# Changes to a minibinder against HigA

The target is the HigA protein from Halorhodospira halochloris.

Target sequence: MHKPAGAIHPGEILLEQFLEPAGIDGQRLADEIGLPAEDIAEIFAGTRSICADTALRLARFLGTAPELWLHLQNQYDLEITAASIETELMAIEPANGASENYPGTI

Starting minibinder: SEEAAASDRGLSALVNNIKEIILPLIRYRVPEERARRIVRKLAKRLSPEEKEQLAREIEEYLAEAEAADDDFDEEAIEMFRAVIEEIRQ

Predicted structure:
């Protein structure tokens, strides 16, 4: 499945905006956070998700909130998946009153 | 009109996607200089009209957040301003 225009994987942000400015390459990141260098390379390439385990390690090493990485991953996943399943989503009928009295606010 | 509204909905998908990347940068306190660099790179993907749409949506988000919370964090306000400024560059 091809990536929709405008979708930005969090691995791109990690590499270009956090690591490269600090002079940290993928091998050093892998060593510092205790993950395989191949997994890190896949994250940079956008073929591996940043899961909670990775998000916690990145947060510790880079001094960020782990939620930053998870939210960026969630946004990417939603964009890619919404494009992929749009027809199926449109076939789902909203529950009666969902748009007005939606209980999901808790 | 209805066609303009439908066209806006399609055109604003990229704007919405970028907005959803920017808001976590503020919420999770990414340093301002880094947030500006990220925003600058993302904004290059937008037309001038899309940049203005994004800036207005973020301004509205900030105005609503301030109205809802008198103690709204001043550091967050400064970050919103920095991001909006960067988008309009």
């Amino acid at each position: 499945m091809h990536k929709p225009a405008g979708a930005i994987h969090p691995g791109e942000i990690l590499l270009e905006q956090f690591l490269e400015p600090a002079g940290i390459d993928g091998q050093r990141l892998a060593d510092e956070i205790g993950l395989p260098a191949e997994d890190i390379a896949e994250i940079f390439a956008g073929t591996r998700s940043i899961c909670a385990d990775t998000a916690l390690r990145l947060a510790r090493f880079l001094g960020t909130a782990p939620e930053l990485w998870l939210h960026l991953q969630n946004q990417y996943d939603l964009e890619i998946t919404a494009a992929s399943i749009e027809t199926e989503l449109m076939a789902i009928e909203p529950a009666n009153g969902a748009s007005e009295n939606y209980p999901g606010t808790i | 009109s209805e066609e303009a509204a439908a066209s806006d909905r399609g055109l604003s998908a990229l704007v919405n996607n970028i907005k959803e990347i920017i808001l976590p940068l503020i919420r999770y306190r990414v340093p301002e200089e880094r947030a500006r660099r990220i925003v600058r790179k993302l904004a290059k993907r937008l037309s001038p009209e899309e940049k203005e749409q994004l800036a207005r949506e973020i301004e509205e988000y900030l105005a609503e957040a301030e109205a809802a919370d008198d103690d709204f964090d001043e550091e967050a306000i400064e970050m919103f301003r920095a991001v909006i400024e960067e988008i309009r560059q």

All structures and binding effects described here are model predictions, not experimental findings.

## Helices 2 and 3 of the binder

K41R+L42D: predicted binding deteriorates sharply versus the running best, which at this point is the starting design. Both positions lie on binder helix 3, where K41 grazes target E16 and Q17, and L42 grazes target I8. The candidate cannot be placed reliably on the target. Aspartate may be costly where a hydrophobic side chain sat, but the two changes are not separated.

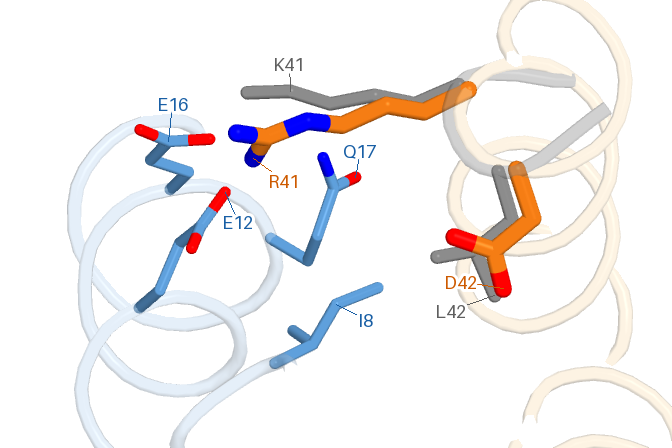
K41R+L42D overlaid on the earlier pose near target I8, E12, E16 and Q17, with old side chains gray, new ones orange and target residues blue. Each close-up shows one of several predicted models, with close polar atoms joined by dashes; the description keeps to bonds found in a majority of the models.

Consider E20Q+K41F. Relative to the running best, predicted affinity is greatly lowered. Binder E20, on helix 2, rests against target Q75 and loses its charge here, while binder position 41 trades a flexible amine for an aromatic ring. No dependable pose emerges to show which change matters.

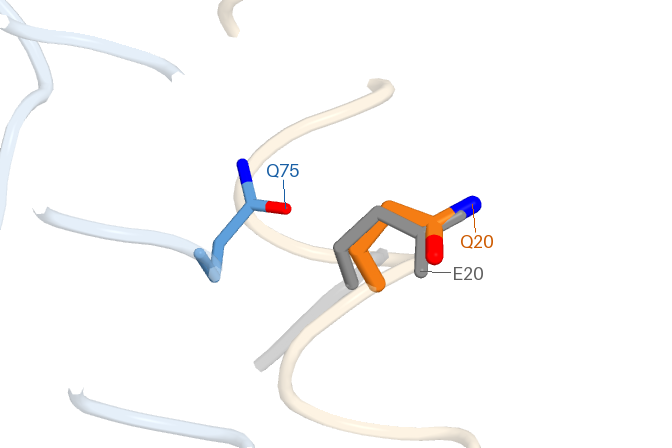
E20Q overlaid on the earlier pose beside target Q75.

The Y28H candidate's computed affinity seems lower than that of the running best. Binder Y28, on helix 2, lies across target A65, E67, L68 and H71. Histidine keeps the first three but loses H71, suggesting that this patch needs the reach and surface of the larger ring.

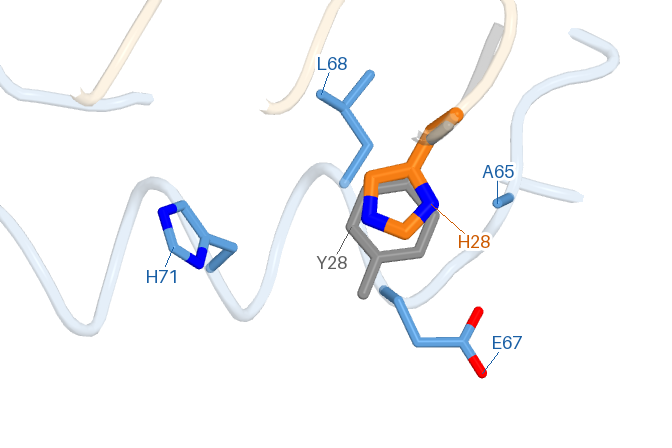
Y28H with target A65, E67, L68 and H71.

Annotation for E20K+I21V+Y28H+K41Y: predicted to reduce affinity. Binder K20 still meets target Q75, and binder V21 retains target I8 and L72, but H28 covers only target E67 and L68. Binder Y41 adds hydrogen bonds to target E12 and E16, while binder N17 loses its hydrogen bond to the backbone of target G6. The new bonds evidently do not offset the rest, which includes a histidine already unfavorable alone.

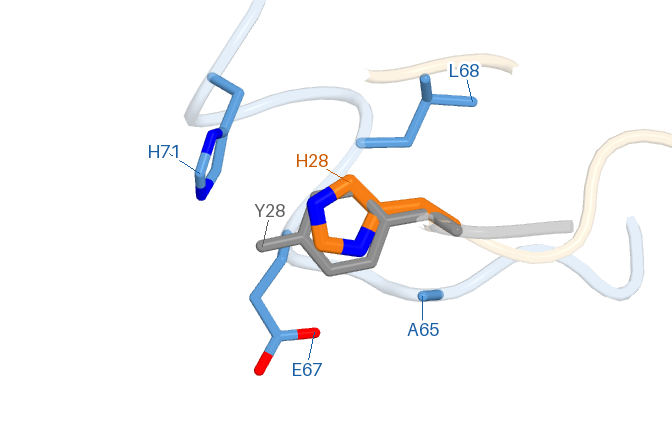
Y28H, from this combination, with target A65, E67, L68 and H71.

## The surface around target Q75 and L68

E20I: modelled binding deteriorates versus the running best. Where the binder's glutamate lay against target Q75, isoleucine only skims Q75 and E79. A branched hydrocarbon probably makes a poor partner for this polar stretch of target helix.

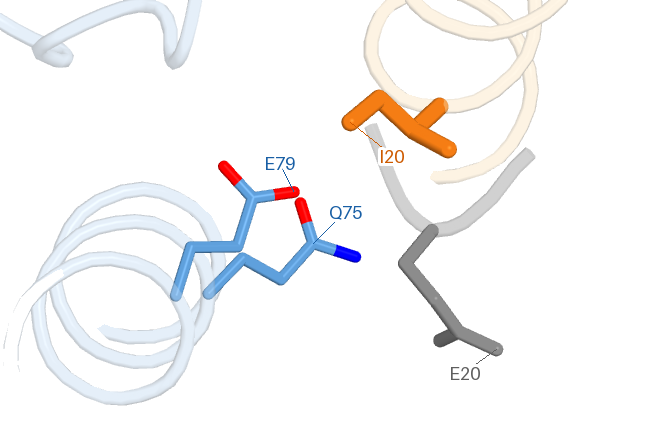
E20I beside target Q75 and E79.

Consider E20Q alone. Predicted affinity falls far below that of the running best. The binder no longer finds a well-defined position, so this change could suffice to explain the result of E20Q+K41F. Glutamine is nearly the shape of glutamate, and the original contact with target Q75 does not explain so large an effect.

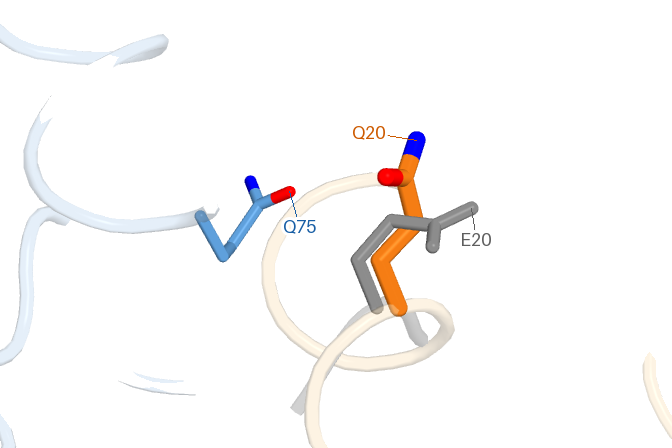
The single change E20Q overlaid on the earlier pose beside target Q75.

For I21E+R34D, computed affinity appears much lower than that of the running best. Binder I21 sits against target I8 and L72, and binder R34, on helix 3, leans on target F18. Both changes bring a carboxylate to hydrophobic surface, where shedding water is expensive. That may be why no reliable complex is obtained.

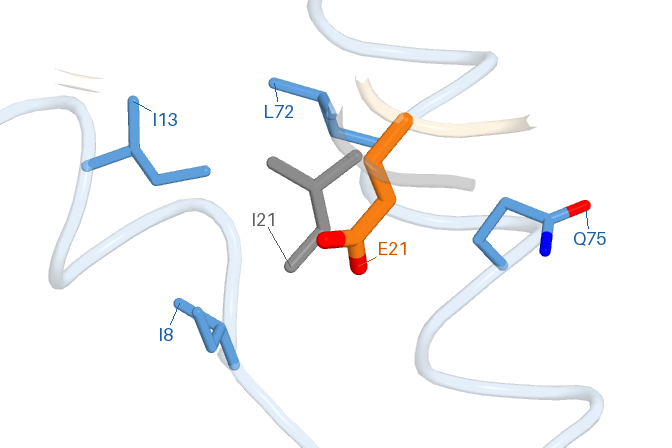
I21E among target I8, I13, L72 and Q75.

Annotation for L14K+I21M+Y28R+R34V: expected to reduce affinity. Binder M21 and V34 keep their predecessors' hydrophobic partners. However, binder K14 gives up leucine's contact with target G6, and binder R28 holds only target A65, leaving E67, L68 and H71. Despite small gains elsewhere, the result fits a preference for tyrosine's broad ring, although no change is isolated.

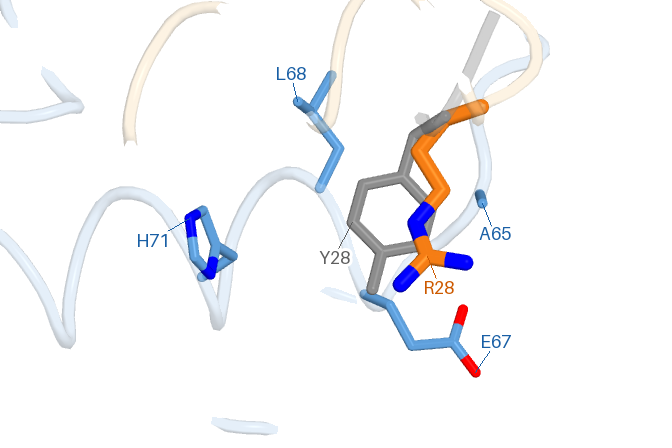
Y28R with target A65, E67, L68 and H71.

## Target Q17, F18 and the neighboring hydrophobic patch

K41N+M79A: predicted binding improves over the running best. Binder K41 only brushed target E16 and Q17, whereas the shorter N41 forms a hydrogen bond to Q17, a natural pairing of two amides. Binder R45 leaves target I8 for a salt bridge with target E16, and binder N17 loses touch with target E79.

Binder position 79, on helix 5, has no lasting target contact as either residue. The new polar bonds are a plausible source of the gain, but an indirect effect of M79A cannot be excluded. Both changes are carried forward.

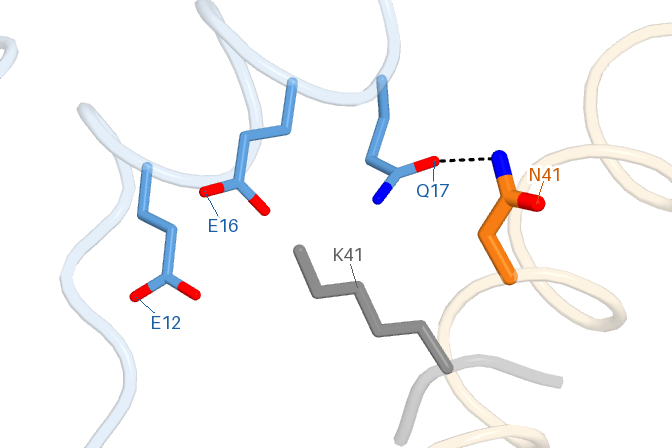
K41N with target E12, E16 and Q17.

Consider S1E+L25Y+R27W+L42S. Against the new running best, modelled affinity is greatly lowered. Binder S1 has no stable target contact, while L25, R27 and L42 lightly touch target L68, H71 and the I13/Q17 pair, respectively. The candidate has no trustworthy pose. Two bulky rings might crowd the interface, or serine at 42 might weaken the binder's own packing.

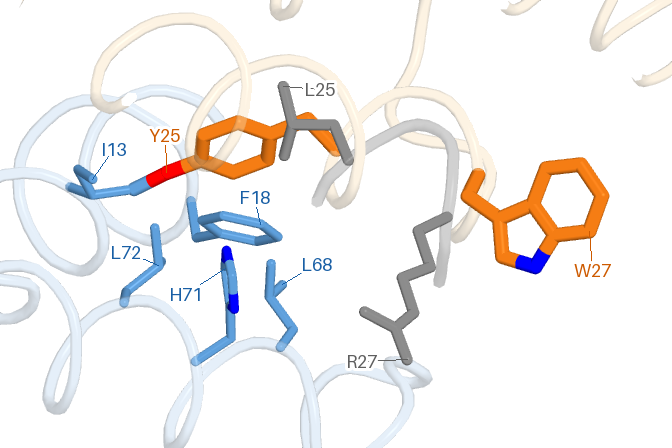
L25Y+R27W near target I13, F18, L68, H71 and L72.

The A13G+E20F+L25V+R34L candidate seems to have far lower predicted affinity than the running best. Binder G13 loses a faint contact with target G6, while F20, V25 and L34 keep much the same target partners as before. The contacts explain little here. Glycine and valine both favor helices less than the residues they replace, so binder helix 2 may be destabilized.

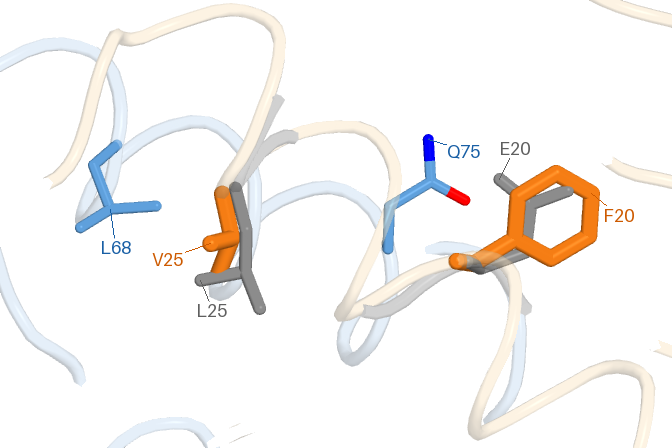
E20F+L25V near target L68 and Q75.

Annotation for I18V+I21A+R34N+L42H: strongly affinity-reducing in the prediction. In the running best, binder I21 nestles against target I8, I13 and L72, with binder I18 just reaching I8. Shrinking both probably leaves this hydrophobic patch underfilled. Binder N34 and H42 also put polar groups near target F18 and I13, and with the pose unresolved, their shares are unknown.

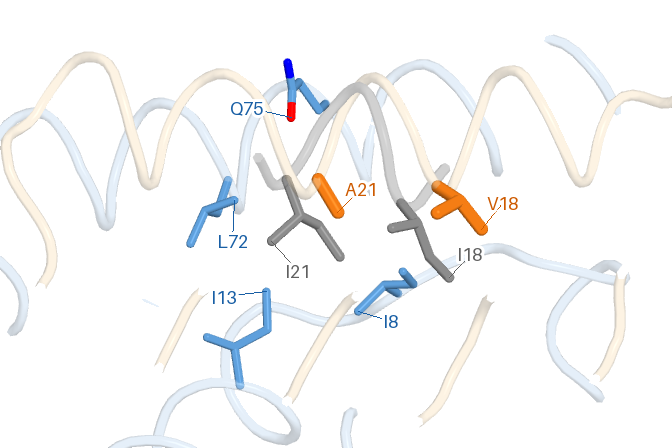
I21A+I18V near target I8, I13, L72 and Q75.

I38M+L42A: computed binding deteriorates severely versus the running best. Binder I38 sits against target Q17 and F18, one helical turn from binder L42. The candidate settles into no convincing pose. A more flexible side chain beside a truncated one may leave this face of helix 3 poorly supported.

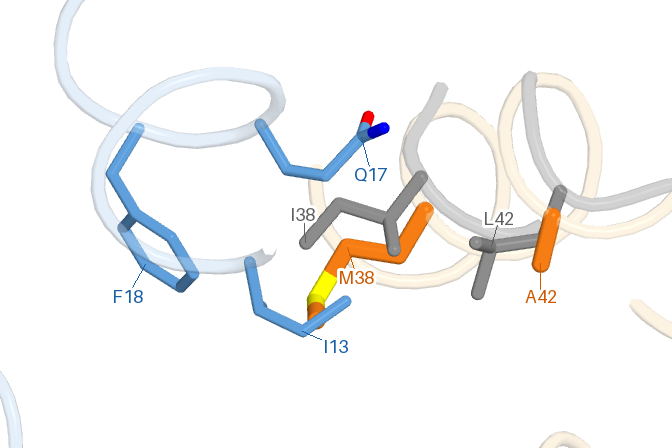
I38M+L42A overlaid on the earlier pose near target I13, Q17 and F18.

Consider R34H. Relative to the running best, predicted affinity is raised. Binder H34 preserves arginine's contact with target F18 and adds a hydrogen bond to the backbone of target Q17. Its compact ring can offer both a flat packing surface and a polar nitrogen, which probably explains the benefit. This change is tested alone and is carried forward.

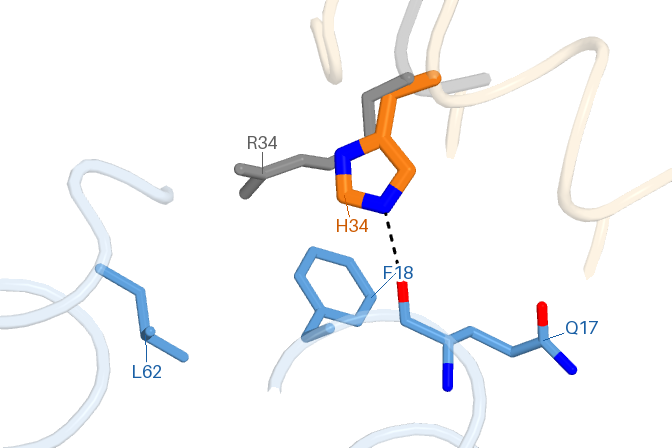
R34H with target Q17, F18 and L62.

## The target's G6 loop and the binder helices

With N17T+E20N+P24A+E66R, modelled affinity appears higher than that of the running best. Binder T17, on helix 2, keeps asparagine's hydrogen bond to the backbone of target G6 and its contacts with G6 and E79. It adds contact with target I8, a hydrogen bond to target E79 and a backbone-mediated one with target Q75. Threonine's methyl and hydroxyl seem suited to this mixed surface.

Binder N20 still meets target Q75, so an acid at 20 is not essential in this setting. Binder A24 retains proline's contact with target H71 and may regularize the helix, while position 66 on binder helix 4 stays off the interface. No single change can take the credit, and all four are carried forward.

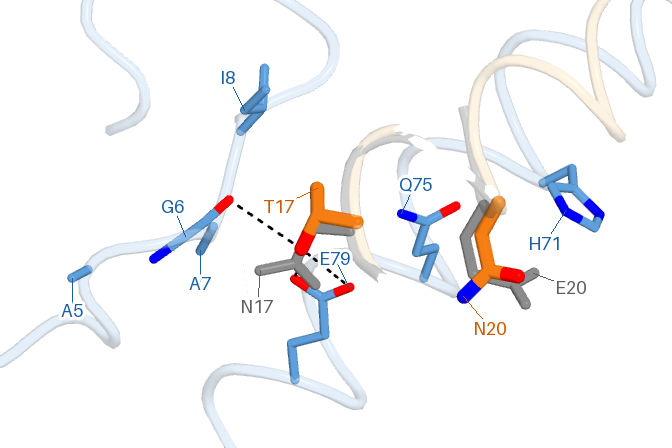
N17T+E20N with target A5, G6, A7, I8, H71, Q75 and E79.

Annotation for I21V+A24H+L25R+R45E: predicted to reduce affinity greatly. Binder R45, now salt-bridged to target E12, becomes an acid that would be expected to repel it. The other changes trim the binder's contact with target I8 and L72, add bulk against target H71 and put a charge beside target L68. Any of these could contribute to the lack of a credible pose.

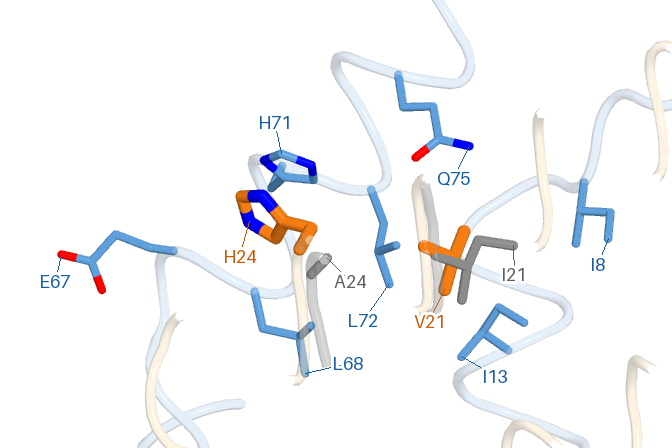
A24H+I21V overlaid on the earlier pose near target I8, I13, E67, L68, H71, L72 and Q75.

L14S+I38L: predicted binding deteriorates markedly versus the running best. Binder S14 only grazes target G6, which leucine covered, while binder L38 still meets target Q17 and F18. These small differences hardly account for the drop. Isoleucine's particular shape may matter at 38, or serine may weaken helix 2.

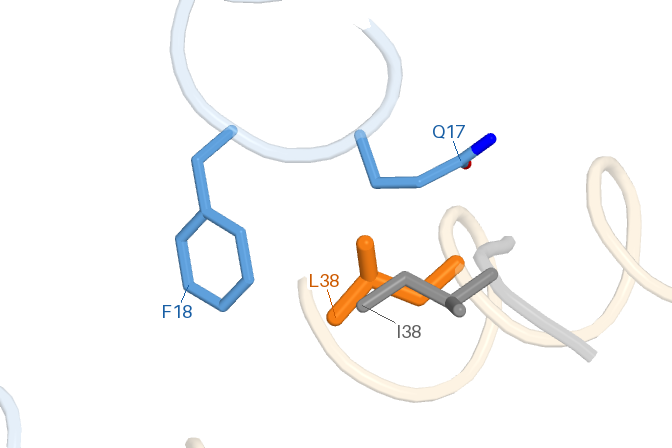
I38L with target Q17 and F18.

Consider L23I+V83S. Computed affinity is about level with that of the running best. Neither position, on binder helices 2 and 5, makes sustained contact with the target before or after, which fits the neutral result. The pair is not retained.

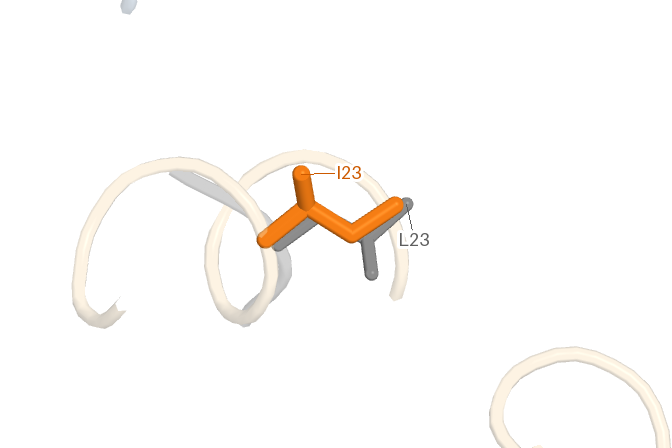
L23I, with no target residue close enough to be drawn.

The L14A candidate's predicted affinity seems about the same as that of the running best. Binder A14 loses the contact with target G6 at no evident cost, so that contact appears dispensable. This shifts suspicion in L14S+I38L toward I38L, although serine is less favorable to a helix than alanine. The running best keeps L14.

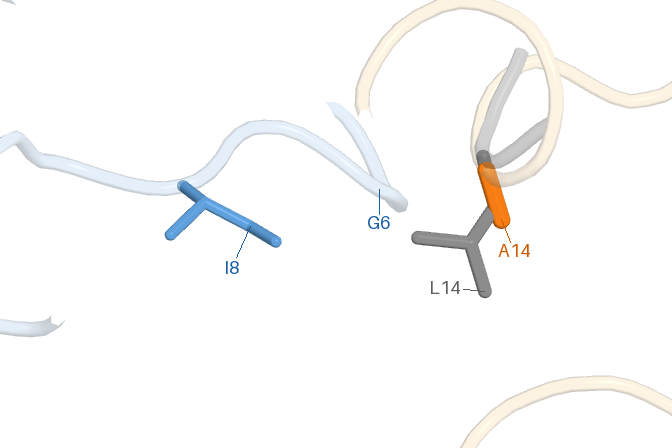
L14A near target G6 and I8.

## The whole interface

The overall best design carries N17T+E20N+P24A+R34H+K41N+E66R+M79A. It is predicted to bind far better than the starting design, and its interface is modelled with confidence.

Final sequence: SEEAAASDRGLSALVNTIKNIILALIRYRVPEEHARRIVRNLAKRLSPEEKEQLAREIEEYLAEARAADDDFDEEAIEAFRAVIEEIRQ

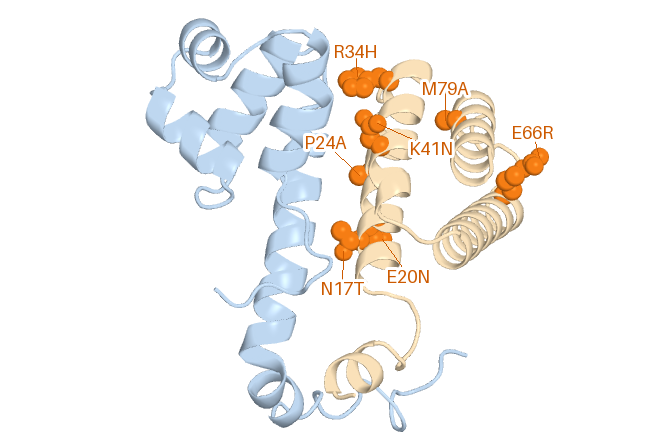
The final complex, with the target pale blue, the binder pale orange and side chains that differ from the start as orange spheres.

## What HigA wants from a binder

The predictions favor hydrophobic packing flanked by compact polar side chains. On binder helix 2, that means isoleucine at 21 against target I8 and L72, and tyrosine at 28 across target A65, E67, L68 and H71. Threonine at 17 links the target's G6 loop to Q75 and E79. It is favored together with asparagine at 20 beside target Q75 and alanine at 24 beside target H71.

On binder helix 3, the predictions favor isoleucine at 38 against target Q17 and F18, with hydrogen bonds to Q17 from histidine at 34 and asparagine at 41. Arginine at 45 complements the target's acidic E12 and E16. Of the retained changes, only R34H is supported on its own.

The clearest changes to avoid are histidine at binder position 28 and glutamine or isoleucine at 20, each predicted to weaken binding alone. Combined changes also argue, less directly, against charging or shrinking I21, replacing L25, I38 or L42, and placing acids at 34 or 45. Binder position 14 tolerates alanine, and 23 and 83 accept the pair of changes tried.